Designing an antibody Fv against Cas2

The target is the CRISPR-associated endoribonuclease Cas2 from Candidatus Brocadiales: MFVVVAYDISNDKRRTKLFKALKNFGTPVQYSVFECLLNKKDFKDMQKNVREITKRNKDKVRIYTLCGSCQDTIINIDTGQIRKRKEVIVV

The starting binder is an antibody Fv: VH: DVQLVESGGGLVQPGGSRKLSCSASGFTLRDYAMHWVRQAPEKGLEWVAYIQARRSLGYYADTVKGRFTISRDDPKNTLFLQMTSLRSEDTAMYYCVRFDYNEYGHATAFWGQGTTLTVSS VL: DIVMTQATSSVPVTPGESVSISCRSSKSDFLSDLFNLLYWFLQRPGQSPQLLIYRVSDRASGVPDRFSGSGSGTAFTLTISRLEAEDVGVYYCMQRNIGRLTFGAGTKLELK

Structure prediction before any mutation:
Amino acid sequence: MFVVVAYDISNDKRRTKLFKALKNFGTPVQYSVFECLLNKKDFKDMQKNVREITKRNKDKVRIYTLCGSCQDTIINIDTGQIRKRKEVIVV
Amino acid sequence: DVQLVESGGGLVQPGGSRKLSCSASGFTLRDYAMHWVRQAPEKGLEWVAYIQARRSLGYYADTVKGRFTISRDDPKNTLFLQMTSLRSEDTAMYYCVRFDYNEYGHATAFWGQGTTLTVSS
Amino acid sequence: DIVMTQATSSVPVTPGESVSISCRSSKSDFLSDLFNLLYWFLQRPGQSPQLLIYRVSDRASGVPDRFSGSGSGTAFTLTISRLEAEDVGVYYCMQRNIGRLTFGAGTKLELK
């Protein structure tokens, strides 16, 4: 599955720790944004790492999941309307 | 110092196969996403494929999907592009590239010197 | 598929002038729209490409401030002020999208 992780973490130590942890699952593509291609097991492991590192009432993490066929169909944006299938997981 | 050195190009018949190599030094290749970008003679740049850090699956341009496979050998710190069913349109200089962002959001790009593949009868 | 269009293939230039290079994407996706994943590269004659601009407008390390990027949505511009002779070469835009990267065809700057 195709996964995008975007985070906003004010604490420097937690932010650096999360960056290093996410490097085990994907590639940074922007400040505080990772692109990941994960199977179900790795996706669960990634979520566990994110929860262990972040503080629920301090840190914001958004996890966007796209299926393989949804990746291909997102290109329909060329009609001026966004037609995509995605799931947003807020941690 | 980051260095990327491509090899394995040369002359190949249409329909043939070839494996390009990229030796990395100055960094651990497994820790970074790696790309192949090609440039046909007197033409522009075309992205070919990339492989994520620490993963074996790659992404491919539509023009090469099903014919090319990106891979790496982590112990040898070497990236590969396995090419099959080669066509004259695959004739190009092939670059190995590391595109990356640090934890502060600063982007870097490191390019090799390229290796030339010629597909001609 | 996404197509990156650089409408001008070649521009004759004179040192000291300002020049702008346009880039337009046929569409954008979730990743590019939300995170501004638009890049500019320069390839000087006989050299490998080098990164100039990332995130639409951020200069890569060591890139002079005479290079600036702008734009949003599907339309983007690279501007070179006070052009120098060493700035000749081919300029490529690139957009990162979900599961792919797409270059423009390039715009060549040549001395008159």

The site combines strands and helices. The target's strands offer hydrophobic side chains, including F2, V4, V29, L37 and Y64, along with acidic E35, while its helices add T16, F19, K23, N24 and D42. Binder residues are marked VH or VL, and numbering is sequential along each chain shown. All structures and binding outcomes here are predictions from modelled interfaces, not measurements. Each trial alters the parent, meaning the best design so far.

VH E103 in CDR-H3 hydrogen-bonds to target T16 and rests against F19. Is the VH E103Q variant a stronger binder than the parent, or a weaker one? Neither; it is predicted to bind equivalently, and the parent stays. Glutamine keeps the F19 contact but loses the hydrogen bond, suggesting that neither that bond nor the negative charge is essential.

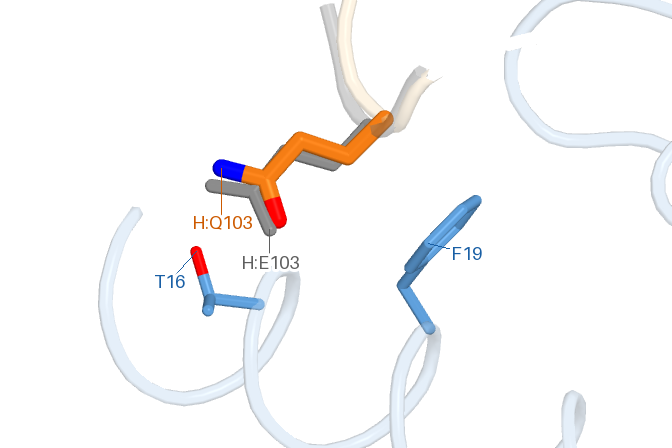
VH E103Q beside target T16 and F19, with the old side chain gray, the new one orange and target residues blue. Throughout, dashed lines are the polar contacts of just the one model drawn; the discussion ignores those that don't recur across predictions.

Neighbouring VH N102 only grazes target F19. Does VH N102R improve recognition? No, predicted recognition worsens, and the substitution is dropped. The variant cannot be placed reliably on the target, so its contacts offer no explanation.

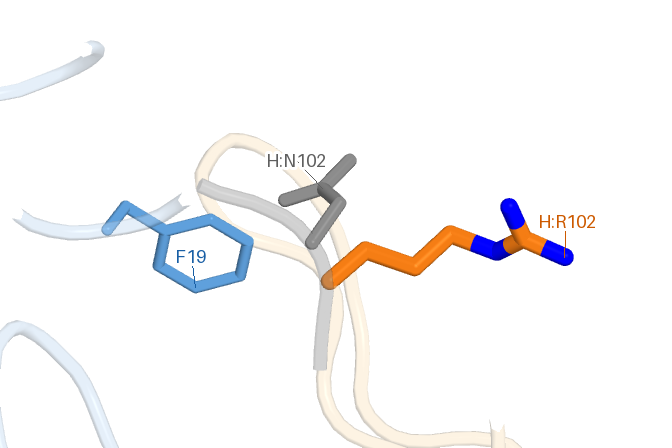
VH N102R beside target F19.

VH Y101 in CDR-H3 lies against target P28, V29 and Q30 and hydrogen-bonds to the V29 backbone. Could VH Y101V give a tighter hold? Yes, a far tighter predicted hold, and this variant becomes the parent. Valine touches the same residues without the hydrogen bond. A compact, branched side chain probably fits this stretch of strand better than a large ring does.

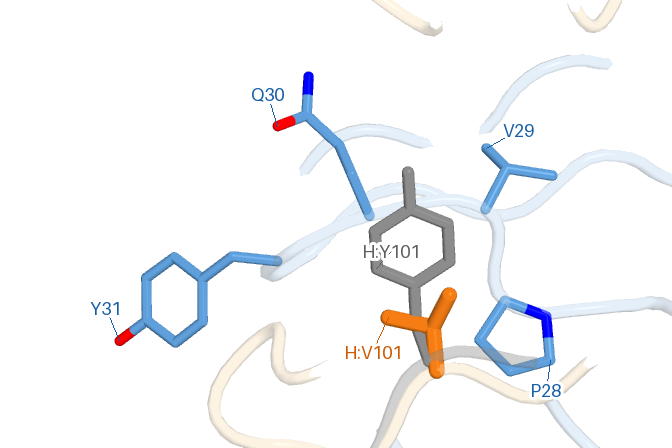
VH Y101V with target P28, V29, Q30 and Y31.

In CDR-L1, VL K27 and VL D29 skim target T73 and I74 respectively, while VL F30 sits against target V4, Y64 and I74. In CDR-L3, VL N97 brushes target E35. Is combining VL K27Y, D29L, F30V and N97L a good or bad idea for binding? A bad one; predicted binding drops, and the parent stays.

The pose shifts, the substituted CDR-L1 residues make no steady contact, and VL L97 still only brushes E35. Hydrogen bonds from VH D31 to target K23 and VH Y50 to target E35 disappear, as does VL L31's packing against target V4. CDR-L1 may have lost its seating, but no single substitution can be blamed.

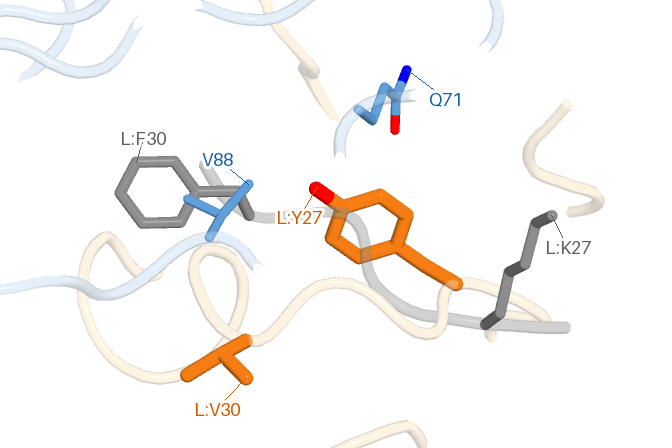
VL F30V and K27Y with target Q71 and V88, the old binder overlaid on the new pose.

VH Y59 in CDR-H2 presses against target F2 and L37. Is the VH Y59L variant stronger or weaker than the parent? It is predicted to be a stronger binder and is carried forward.

Leucine keeps both partners. VH Q52 gains a hydrogen bond to the target L37 backbone, VL L31 reaches target L66, and VL L34 meets target Y64. In exchange, VH D31 loses its bond to target K23, VH R55 leaves target F25, and VL F30 leaves target V4. The smaller hydrophobic side chain may let the Fv settle more favorably against the strands.

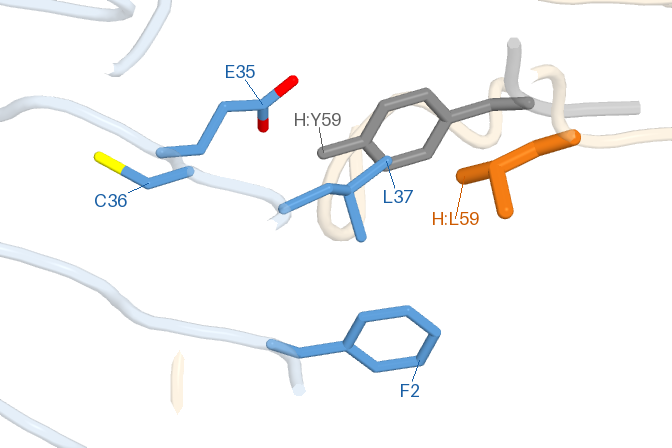
VH Y59L with target F2, E35, C36 and L37.

VL G99 in CDR-L3 hydrogen-bonds through its backbone to target E35. Does VL G99K improve recognition? No; modelled recognition is about the same, so glycine stays. The lysine and VL L31 both gain contact with target F2, but VH Y50, VL I98 and VL position 99 lose their hydrogen bonds to E35, and VL I98 leaves target V4. The gains and losses plausibly cancel.

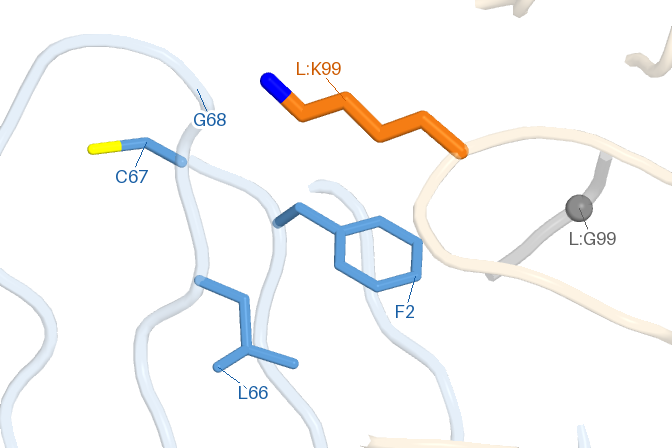
VL G99K with target F2, L66, C67 and G68, the old binder overlaid on the new pose.

VH L59 now covers target F2 and L37. Could VH L59F tighten the hold? No, the predicted hold is looser, and leucine stays.

Phenylalanine touches the same pair, but the earlier rearrangement partly reverses. VH D31 regains target K23 and VH R55 regains target F25, while VH Q52 loses target L37 and VL L31 loses target L66. VH E103 also adds packing against target T16. Since both aromatic residues trail leucine, the likely problem is the ring's bulk rather than tyrosine's hydroxyl.

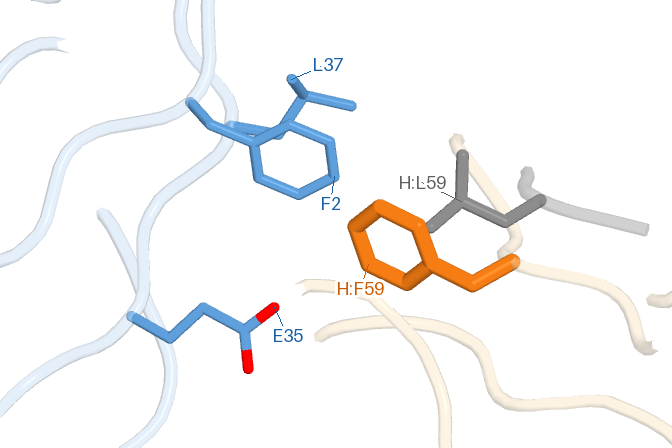
VH L59F with target F2, E35 and L37.

VH Q52 touches target L37 and bonds to its backbone, and VH V101 lies along target P28 to Q30. VL F30 meets target Y64 and L66, while VL R96 contacts target V29 and forms a salt bridge with E35. Is VH Q52L and V101Y plus VL F30T and R96W a good or bad idea? A bad one; predicted binding drops sharply, and the set is discarded.

No dependable pose emerges. The set undoes the helpful valine and removes side chains that make polar bonds, but this trial cannot separate those effects.

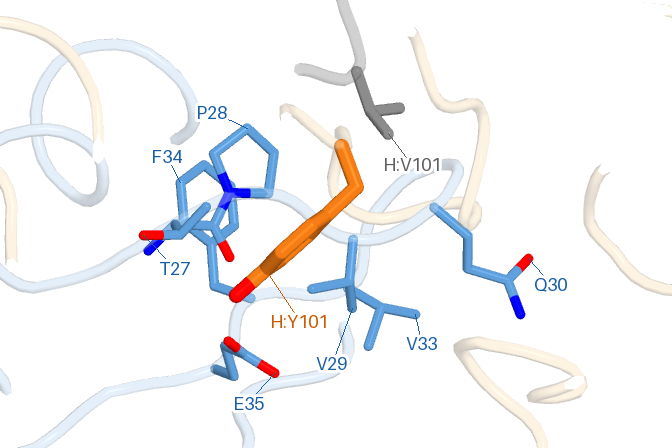
VH V101Y with target T27 to Q30 and V33 to E35, the variant overlaid on the earlier design's pose.

VH N102 still sits at the edge of target F19. Does VH N102Q make a stronger binder or a weaker one? Neither; computed binding is equivalent, and the parent stays. Glutamine also just grazes F19, while VH E103 gains packing against target T16 and VH L59 loses target F2. One neutral amide seems to serve as well as the other.

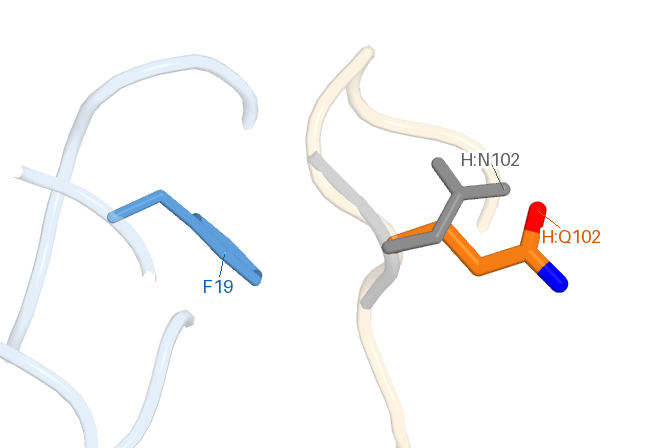
VH N102Q beside target F19.

VH Y32 in CDR-H1 makes faint contact with target K23. Does VH Y32F improve recognition? No; predicted recognition is essentially unaffected, and tyrosine stays. The contact remains faint, and VH E103 adds packing against target T16. The hydroxyl appears to contribute little.

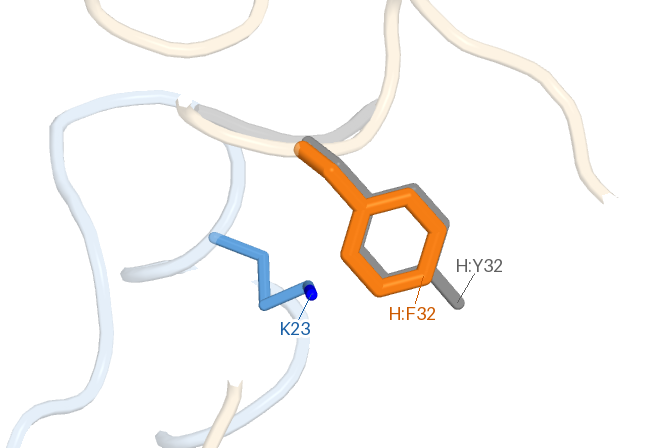
VH Y32F beside target K23.

VH Q52 holds target L37, VH V101 covers target P28 to Q30, VH E103 engages target T16 and F19, and VH G105 skims target Y31. Could VH Q52F, V101Q, E103M and G105D together tighten the hold? No, the predicted hold is far looser, and the parent stays. The variant's placement is uncertain. Disruption of CDR-H2 and CDR-H3 together is plausible, though no individual cause is isolated.

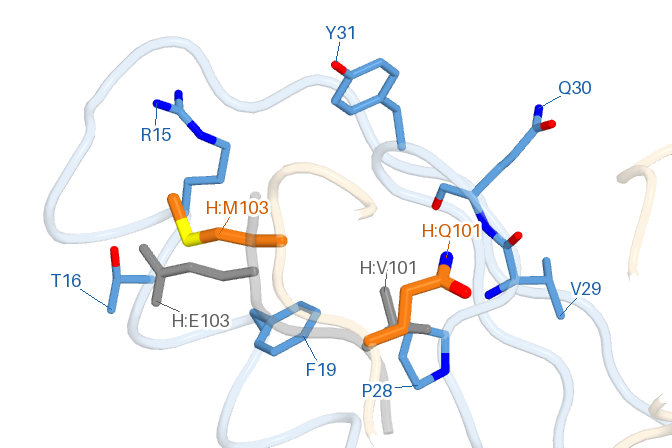
VH V101Q and E103M with target R15, T16, F19 and P28 to Y31.

VL F30 rests against target Y64 and L66. Is VL F30I a good or bad idea? Neither, really; predicted binding holds steady, and phenylalanine stays. Isoleucine meets target I74 instead, suggesting that one hydrophobic contact can replace another here.

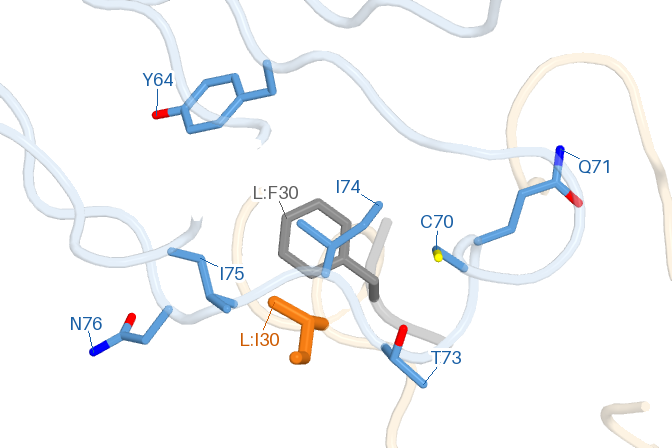
VL F30I with target Y64, C70, Q71 and T73 to N76.

In CDR-H2, VH R54 and VH R55 both hydrogen-bond to target N24, and the latter forms a salt bridge with target D42. VH Y32 grazes target K23, and VL Y39 grazes target V29. Do VH Y32F, R54S and R55M with VL Y39N make a stronger binder or a weaker one? A weaker one is predicted, so the set is dropped.

VH S54 still touches N24 and VH M55 lies against target F25, L38 and D42, but the arginines' polar bonds are gone. VH F32 stays peripheral, and VH D31 regains its bond to K23. VL N39 makes no steady contact, and VL L31, L37 and I98 each lose some packing. Either the polar losses or the disturbed VL packing could be responsible; VH Y32F was neutral alone.

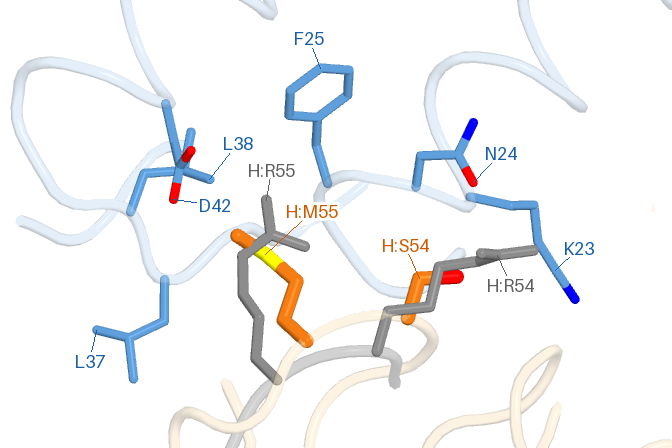
VH R55M and R54S with target K23, N24, F25, L37, L38 and D42.

VH L57 in CDR-H2 leans on target L37, VH N102 and VH Y104 skim target F19 and Y31 respectively, and VL S32 in CDR-L1 has no steady partner. Do VH L57G, N102T and Y104E with VL S32T improve recognition? Yes, predicted recognition improves, and all four enter the parent.

VH G57 and VL T32 make no steady contact, and VH T102 and VH E104 remain peripheral. Between them, however, VH E103 gains packing against target T16 and a hydrogen bond to its backbone. CDR-H3 may sit better, but no one substitution can take the credit.

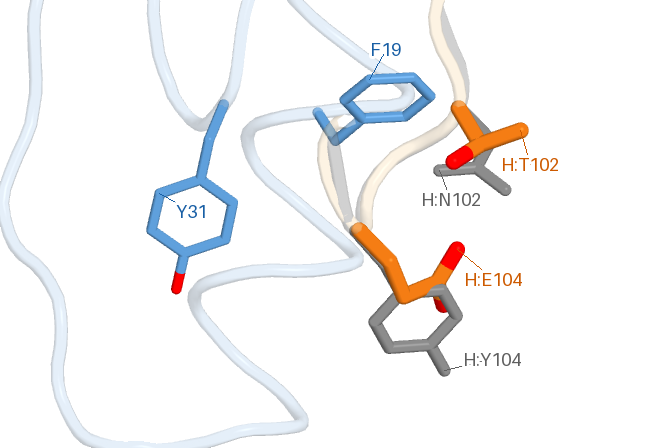
VH N102T and Y104E with target F19 and Y31.

VH G105 in CDR-H3 lightly touches target Y31. Could VH G105P tighten the hold? No, the predicted hold is far looser, and glycine stays. Proline makes no steady contact, and VH E103 loses its bonds and packing with target T16. Proline restricts the backbone and probably reshapes the loop, since losing a T16 hydrogen bond mattered little in VH E103Q.

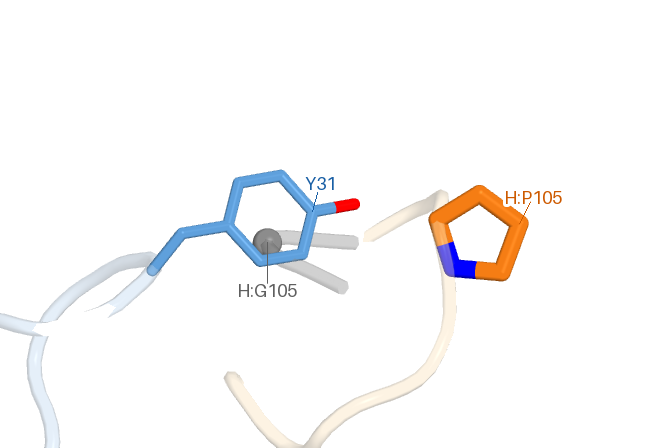
VH G105P with target Y31, the old binder overlaid on the new pose.

The best design, predicted to bind far better than the start, carries VH L57G, Y59L, Y101V, N102T and Y104E with VL S32T: VH: DVQLVESGGGLVQPGGSRKLSCSASGFTLRDYAMHWVRQAPEKGLEWVAYIQARRSGGLYADTVKGRFTISRDDPKNTLFLQMTSLRSEDTAMYYCVRFDVTEEGHATAFWGQGTTLTVSS VL: DIVMTQATSSVPVTPGESVSISCRSSKSDFLTDLFNLLYWFLQRPGQSPQLLIYRVSDRASGVPDRFSGSGSGTAFTLTISRLEAEDVGVYYCMQRNIGRLTFGAGTKLELK

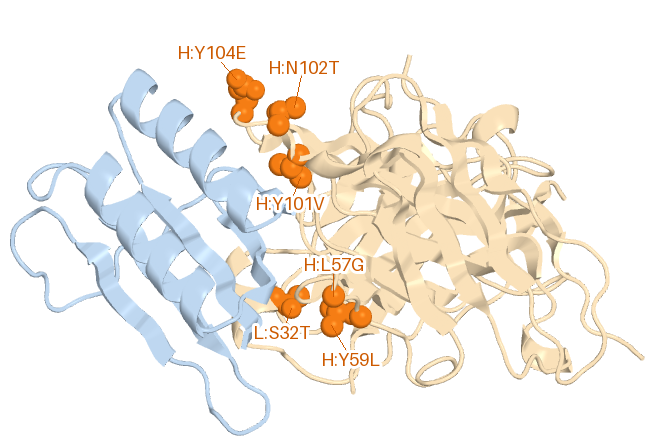
The final complex, with the target pale blue, the binder pale orange and side chains that differ from the start as orange spheres.

What does this target want from a binder? The predictions most clearly favor compact aliphatic side chains against its strands: valine at VH 101 on target P28 to Q30, and leucine at VH 59 on target F2 and L37. Hydrophobic VL L31, L34, F35, L37 and I98 extend that coverage, and VL 30 accepts phenylalanine or isoleucine.

The favored design also pairs VH Q52 with the target L37 backbone, VH R54 and R55 with target N24, VH R55 with target D42, and VL R96 with target E35, although none of these binder residues is tested alone. VH 103 reaches target F19 with either glutamate or glutamine. The predictions argue against aromatic rings at VH 59, tyrosine at VH 101, arginine at VH 102, proline at VH 105, and replacing several well-engaged residues at once.